# Nanobody replacements against Paramecium programmed cell death protein 5

A lone tryptophan sits in a helix of the target, programmed cell death protein 5 from Paramecium, offering a broad ring for packing and an NH for hydrogen bonding.

Target: MDQLDQKQLEQLKQQQAQKEQMEEIKKSILTQILTPEAKQRLANIKLVKPEKAELIEVQLCQWAKQGKITNQLSEDELIKLLEAAEGQKKQETKVTFQRRKLSSDDDDDI

Starting nanobody: DVQLVESGGGSVQAGGSLRLSCAASGRTSGILEVAWFRQAPGKEREFVVAIILVIDHTSYADSVKGRFTISVDNAKDTVYLQMNSLKPEDTAVYYCAALLFGSGRADEYDYWGLGTQVTVSS

In silico complex, binder last:
């Protein structure tokens, strides 16, 4: 272990510290932009569908940074966003607008 | 997989009005947000307005607040931008953009239209 190994270790420590700082910022933003009921709902969703919960958390934080969230989001509004995110799975029902990409690649594909 | 087509641009005198349309086609069910941007010659593209569709949240740039109004016709998959009290500084190419959930690009719009020219003469 020489100078290069110590430099690599220091870079990894700094990357981890940045990661933890970004998580704290994300949590702070979510606390400000979600009602307590919405925050609890998102936490419950994270237990069941952690990938979808993360995607909506990132999107909410991005909207907040852009000044697009001026009032706290209610639980009902959060549910509407989650339902819109799951709109892709509605294509397994034959609906008029979804005929463009029916293979029912619905859902499991991007 | 989403296509956005703007229309409604044209030339008007200062103080006039125009209504732009952004018609979406393709896999539109996953669109979370639609925004309008504009770019004048020699300037960087700037934000005009956005709407977060399912919760009806709108956000306007200060320079257009009170003069521009965004609205949605879900039956036609179309977003409108009503522009009133137009000024010469509103002259630009106007673009609509759509953000989809689950695309993995939370800081960028996933689809853009080709733009429509708006010219406001004094």

Numbering ran sequentially along each chain, not by an antibody scheme. Every structure and binding outcome here was computed rather than measured.

At the start, the binder's CDR1 and CDR2 loops met that tryptophan, Trp63, while all three CDRs and the framework reached target Lys68. Each design was made from and compared with the best so far, called the reference. Replacements were carried forward only when the design improved on it.

## Design 1: His57Asn and Tyr109Leu

Binder His57 in CDR2 grazed target Leu73 and Glu77, while Tyr109 in CDR3 hydrogen-bonded to target Lys68. Judged against the reference, the pair conferred essentially no change in predicted binding.

Leu109 made no lasting contact, but Asn57 bonded to the Lys68 backbone and binder Leu99 gained packing against Trp63. The gains may have offset the loss.

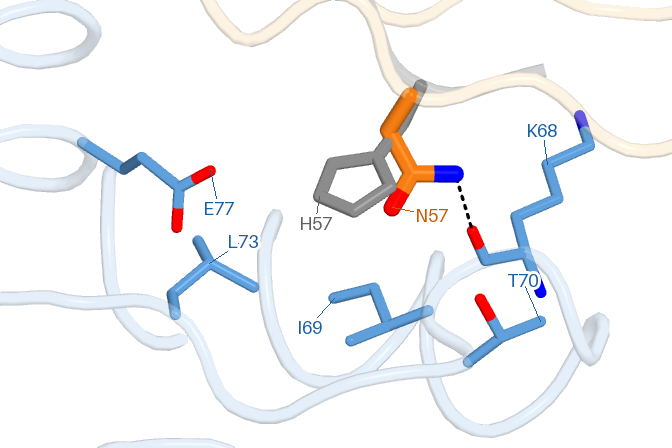
His57Asn near target Lys68, Leu73 and Glu77, with the old side chain gray, the new one orange and target residues blue. In every panel, a dashed line is a polar contact in that particular model; the discussion ignores those that don't recur across predictions.

## Design 2: Arg27Asn and Leu32Tyr

In CDR1, Arg27 hydrogen-bonded to target Gln91, and Leu32 lay against target Trp63 and Ala84. In this binder, the replacements reduced predicted binding.

Asn27 kept the bond. Tyr32 added packing and backbone hydrogen bonds to target Leu81 and Ala85, but the binder shifted. Accommodating the larger ring may have cost more than those contacts returned.

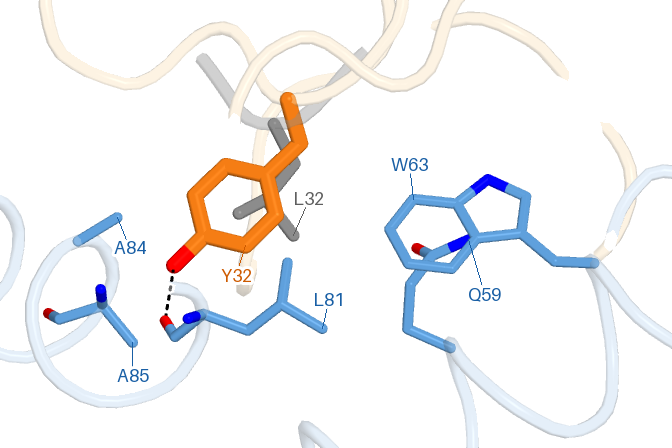
Leu32Tyr beside target Trp63, Leu81, Ala84 and Ala85.

## Design 3: Leu32Tyr and Ile52Trp

Binder Leu32 and Ile52, the latter in CDR2, both rested against target Trp63. Predicted affinity for this variant fell far below the reference.

No reliable binding arrangement emerged, so new contacts could not be assigned. Two enlarged side chains plausibly overcrowded the tryptophan.

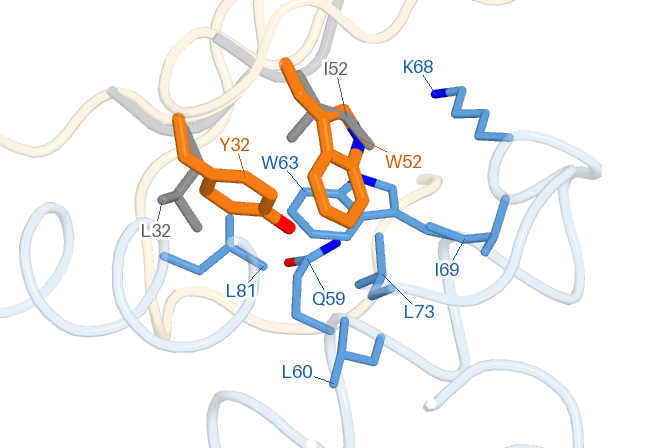
Leu32Tyr and Ile52Trp laid onto the earlier pose, near target Trp63, Lys68 and Leu81.

## Design 4: Ser29Arg

Ser29 in CDR1 only brushed target Ala84 and Gly87. With arginine there, the binder was expected to bind about as before.

Arg29 found no stable partner, suggesting that this peripheral position had room for a long side chain but no use for its charge.

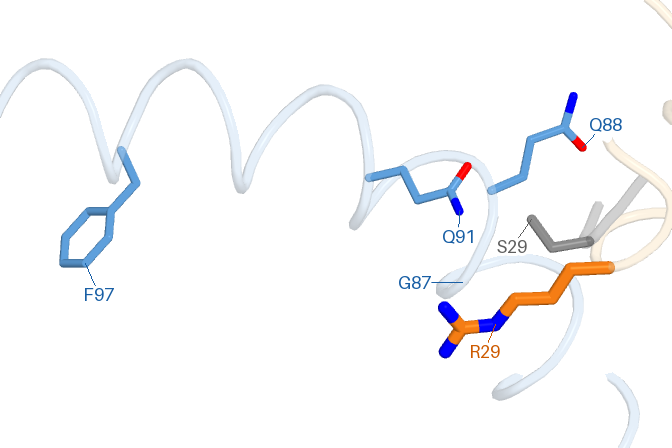
Ser29Arg near target Gly87, Gln88 and Gln91.

## Design 5: Phe101Leu

Phe101 in CDR3 sat against target Leu55, Ile56 and Ala85, all in helices. Under Phe101Leu, the modelled interaction was favoured, and this design became the reference.

Leu101 kept those partners and also reached target Gln59. A smaller, branched hydrophobe probably fitted this patch better than a flat ring.

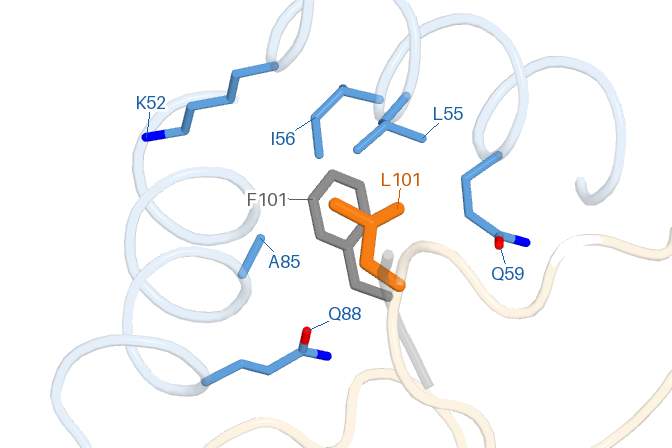
Phe101Leu among target Leu55, Ile56, Gln59 and Ala85.

## Design 6: Ala50Asp

Ala50 in CDR2 touched target Lys68. All told, the Ala50Asp variant was predicted to bind more weakly.

Asp50 formed a salt bridge with Lys68, but binder Phe47 and Ser59 lost their packing against it. The lysine already paired with binder Glu33, so another carboxylate may not have repaid the lost packing and the cost of shedding water.

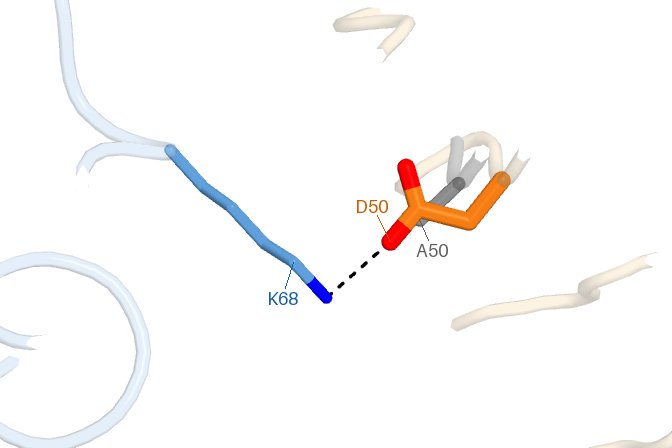
Ala50Asp beside target Lys68.

## Design 7: Val54Ile and Asp107Thr

Val54 in CDR2 leaned on target Lys80 and Leu81, and Asp107 in CDR3 hydrogen-bonded to target Gln66. Judged against the reference, the pair greatly diminished predicted binding.

Ile54 kept only Lys80, and Thr107 merely skimmed target Gln62 and Gln66. The binder moved, and its Leu32 left target Ala84. Extra bulk against the helix, the lost bond, or both could have been responsible.

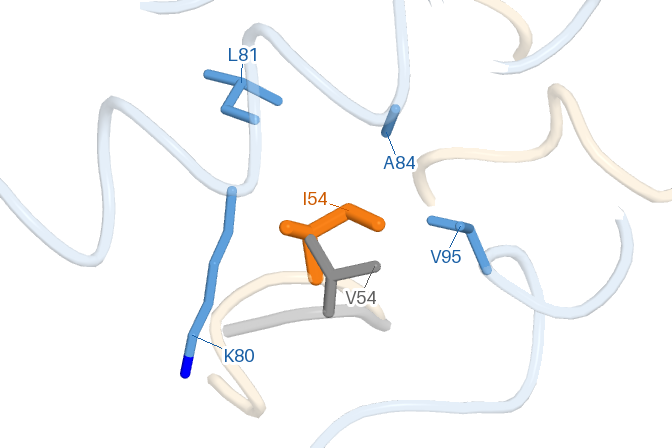
Val54Ile near target Lys80, Leu81 and Ala84, with the old binder laid onto the new pose.

## Design 8: Leu99Arg and Leu101Phe

In CDR3, Leu99 contacted target Trp63, and Leu101 covered target Leu55, Ile56, Gln59 and Ala85. In this binder, the replacements sharply reduced computed binding.

Arg99 brought a positive charge close to target Lys68, Phe101 gave up Gln59, and binder Leu32 lost target Ala84. Repulsion likely compounded the return to the less favoured phenylalanine.

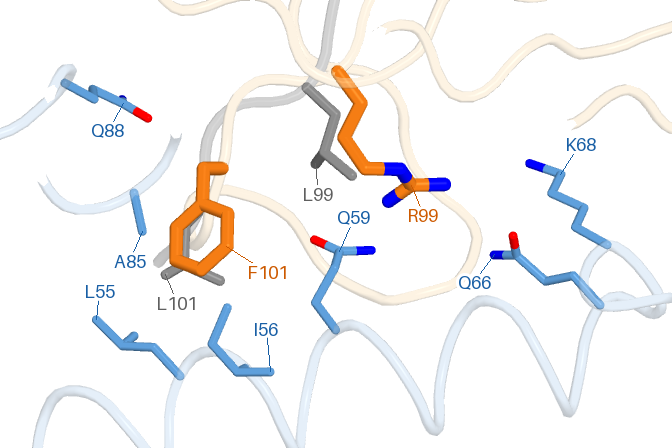
Leu99Arg and Leu101Phe with target Leu55, Ile56, Gln59 and Lys68.

## Design 9: Ser59Gly and Tyr109Asp

Binder Ser59 in CDR2 packed against target Lys68, to which binder Tyr109 hydrogen-bonded. The variant's predicted affinity was diminished versus the reference.

Asp109 made a salt bridge to Lys68, while Gly59 hardly reached it. Binder Ile55 gained target Lys80, but binder Leu32 lost target Ala84, and Leu101 lost target Leu55 and Ile56. Again, a new charge pair seemed a poor trade for packing.

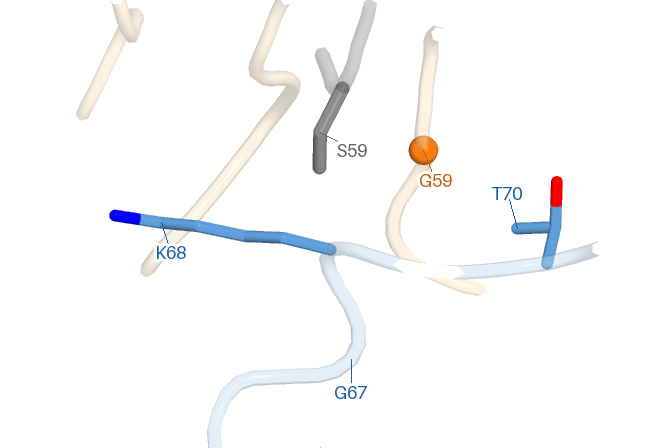
Ser59Gly near target Gly67, Lys68 and Thr70.

## Design 10: Val34Thr and Leu99Gly

Val34 in CDR1 had no persistent target contact, whereas binder Leu99 lay against Trp63. With both replaced, the binder was expected to bind far less readily.

Neither new residue engaged the target, the pose changed, and binder Phe47, Ala50 and Ser59 all came away from Lys68. Removing the leucine side chain may have taken a support from the whole interface.

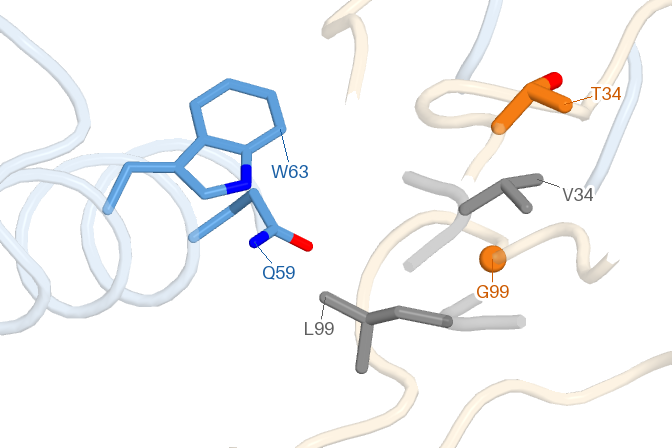
Leu99Gly and Val34Thr with target Gln59 and Trp63.

## Design 11: Ile55Leu and Ser59Thr

In CDR2, Ile55 contacted target Leu73, Glu77 and Leu81, and Ser59 contacted target Lys68. Under these replacements, the modelled interaction was favoured, and both entered the reference.

Each new residue kept the same partners, while binder Ala50 lost its contact with Lys68. The contacts did not explain the gain, though a subtly better fit was possible.

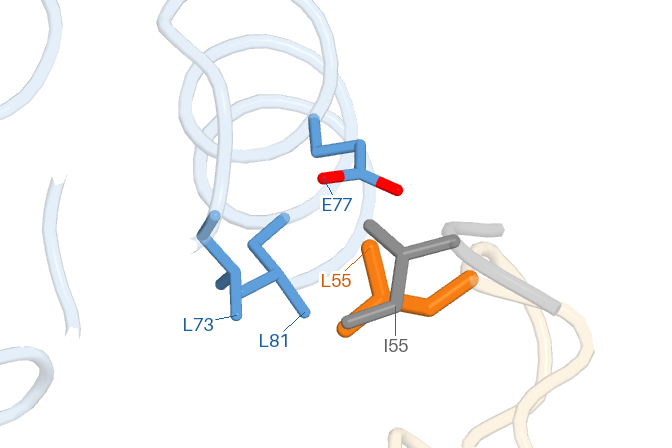
Ile55Leu against target Leu73, Glu77 and Leu81.

## Design 12: Val54Ala and Asp56Gly

Binder Val54 rested on target Lys80 and Leu81, while its CDR2 neighbour Asp56 had no regular partner. All told, the variant was predicted to bind more strongly, and it became the reference.

Ala54 held both contacts, and Gly56 made none. A smaller side chain or a more pliable backbone may have let the loop settle, but their effects were not separated.

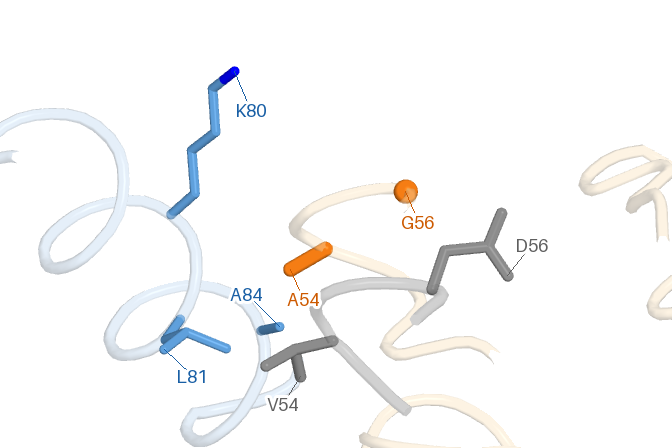
Val54Ala and Asp56Gly near target Lys80, Leu81 and Ala84.

## Design 13: Val34Thr and Leu55Ile

Binder Val34 lacked a stable target contact, and binder Leu55 touched target Leu73, Glu77 and Leu81. Judged against the reference, the pair left predicted binding about the same.

Thr34 stayed unengaged. Ile55 lost Leu73, perhaps balanced by a new hydrogen bond from binder His57 to Glu77. Tolerance of Thr34 here pointed to Leu99Gly as the likelier cause of the loss in design 10.

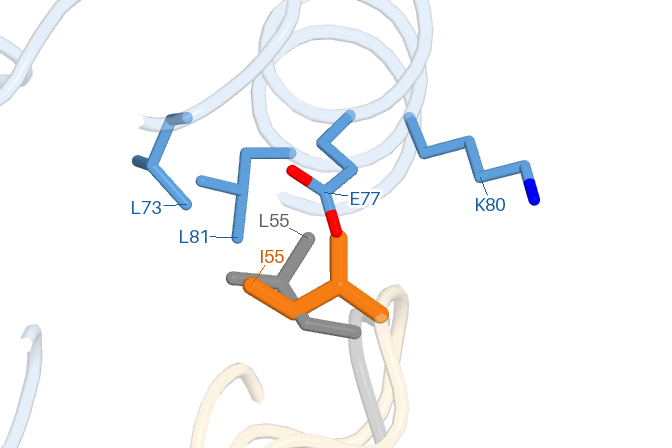
Leu55Ile beside target Leu73, Glu77 and Leu81.

## Design 14: Glu33Leu and Ile52Ser

Glu33 in CDR1 hydrogen-bonded to target Trp63 and formed a salt bridge with Lys68, while binder Ile52 packed against Trp63. In this binder, the replacements severely reduced predicted binding.

The variant could not be placed with confidence. Removing polar anchoring and hydrophobic cover together probably left too little to hold the tryptophan and lysine.

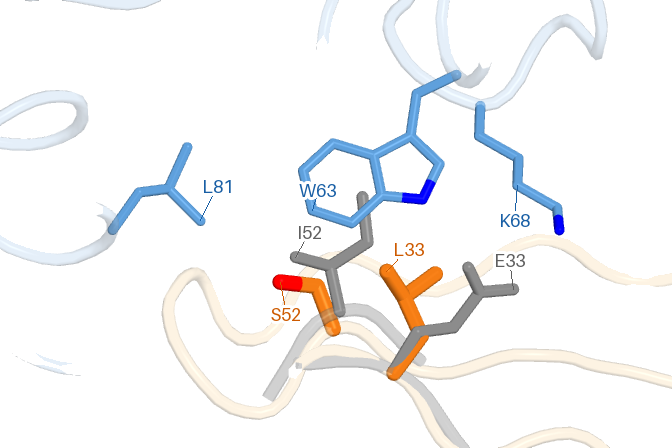
Glu33Leu and Ile52Ser laid onto the earlier pose, with target Trp63, Lys68 and Leu81.

## Design 15: Asp107Glu

Binder Asp107 hydrogen-bonded to target Gln66. With the longer glutamate, predicted affinity was essentially retained from the reference.

Glu107 made no lasting contact, which suggested that the bond contributed little and shifted suspicion in design 7 toward Val54Ile.

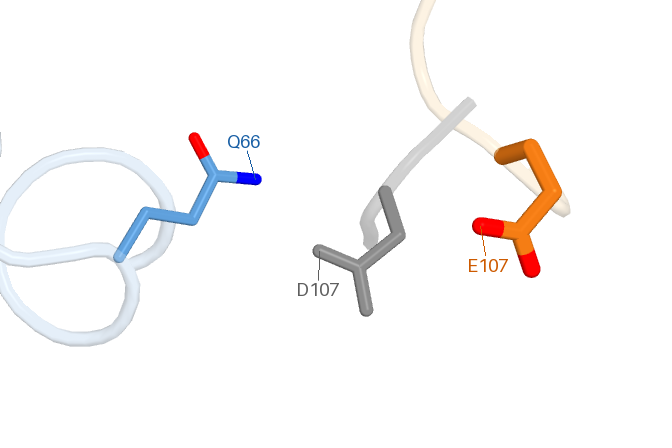
Asp107Glu near target Gln66.

## Design 16: Leu99Arg and Tyr109Lys

Binder Leu99 lay against target Trp63, and binder Tyr109 bonded to target Lys68. Carrying both replacements, the binder was expected to bind less readily.

In a shifted pose, Arg99 hydrogen-bonded to target Gln59 and Gln62, and Lys109 had no stable partner. The new bonds apparently did not make up for the lost contacts, and added positive charge may have been unwelcome around Lys68.

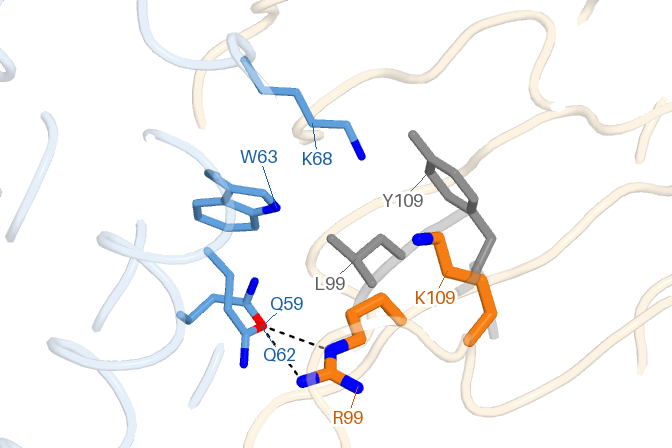
Leu99Arg and Tyr109Lys with target Gln59, Gln62, Trp63 and Lys68.

## Design 17: Ser29Gly and Ile52Ser

Binder Ser29 now rested on target Gly87, and binder Ile52 on target Trp63. Under this variant, the modelled interaction was strongly disfavoured.

No dependable pose was found. Since position 29 had tolerated arginine, losing the hydrophobic Ile52 was the likelier cause, although it was never replaced alone.

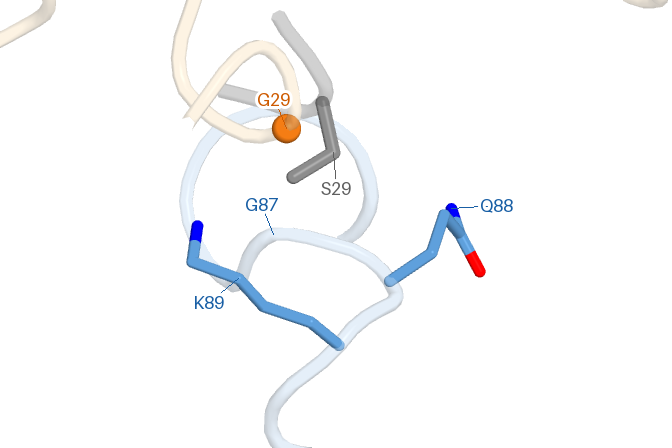
Ser29Gly near target Gly87, Gln88 and Lys89.

## The resulting nanobody

Design 12 was the best overall, carrying Val54Ala, Ile55Leu, Asp56Gly, Ser59Thr and Phe101Leu. Its predicted binding was far better than at the start, and its interface was modelled confidently.

Final nanobody: DVQLVESGGGSVQAGGSLRLSCAASGRTSGILEVAWFRQAPGKEREFVVAIILALGHTTYADSVKGRFTISVDNAKDTVYLQMNSLKPEDTAVYYCAALLLGSGRADEYDYWGLGTQVTVSS

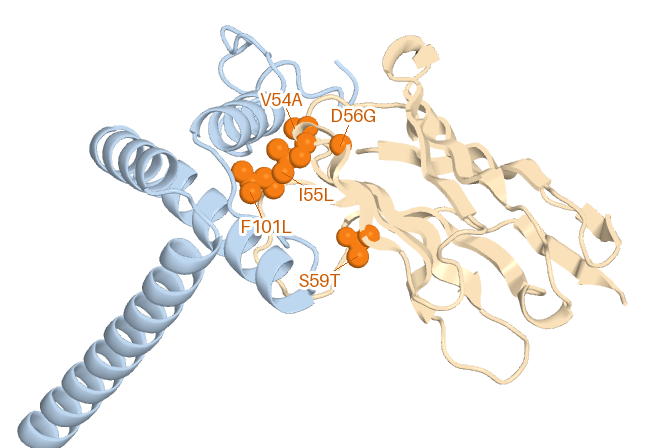
The final complex, with the target pale blue, the binder pale orange and side chains that differ from the start as orange spheres.

## What the predictions favoured

The predictions favoured medium-sized aliphatic side chains around target Trp63, supplied by binder Leu32, Ile52 and Leu99. Every design altering one fared worse, though each carried a second replacement. Binder Glu33 linked Trp63 to target Lys68, which was also held by binder Phe47, His57, Thr59 and Tyr109.

Along the target's helices, leucine was preferred to phenylalanine at binder position 101. In CDR2, Leu55 with Thr59 and the small Ala54 with Gly56 were favoured as pairs. Binder positions 29 and 107 each tolerated a longer, charged side chain.

The predictions argued against extra acids beside Lys68 at the expense of packing, arginine or glycine at binder position 99, and probably added bulk at positions 32, 52 and 54. Close packing in an undisturbed pose generally served better than additional hydrogen bonds or salt bridges.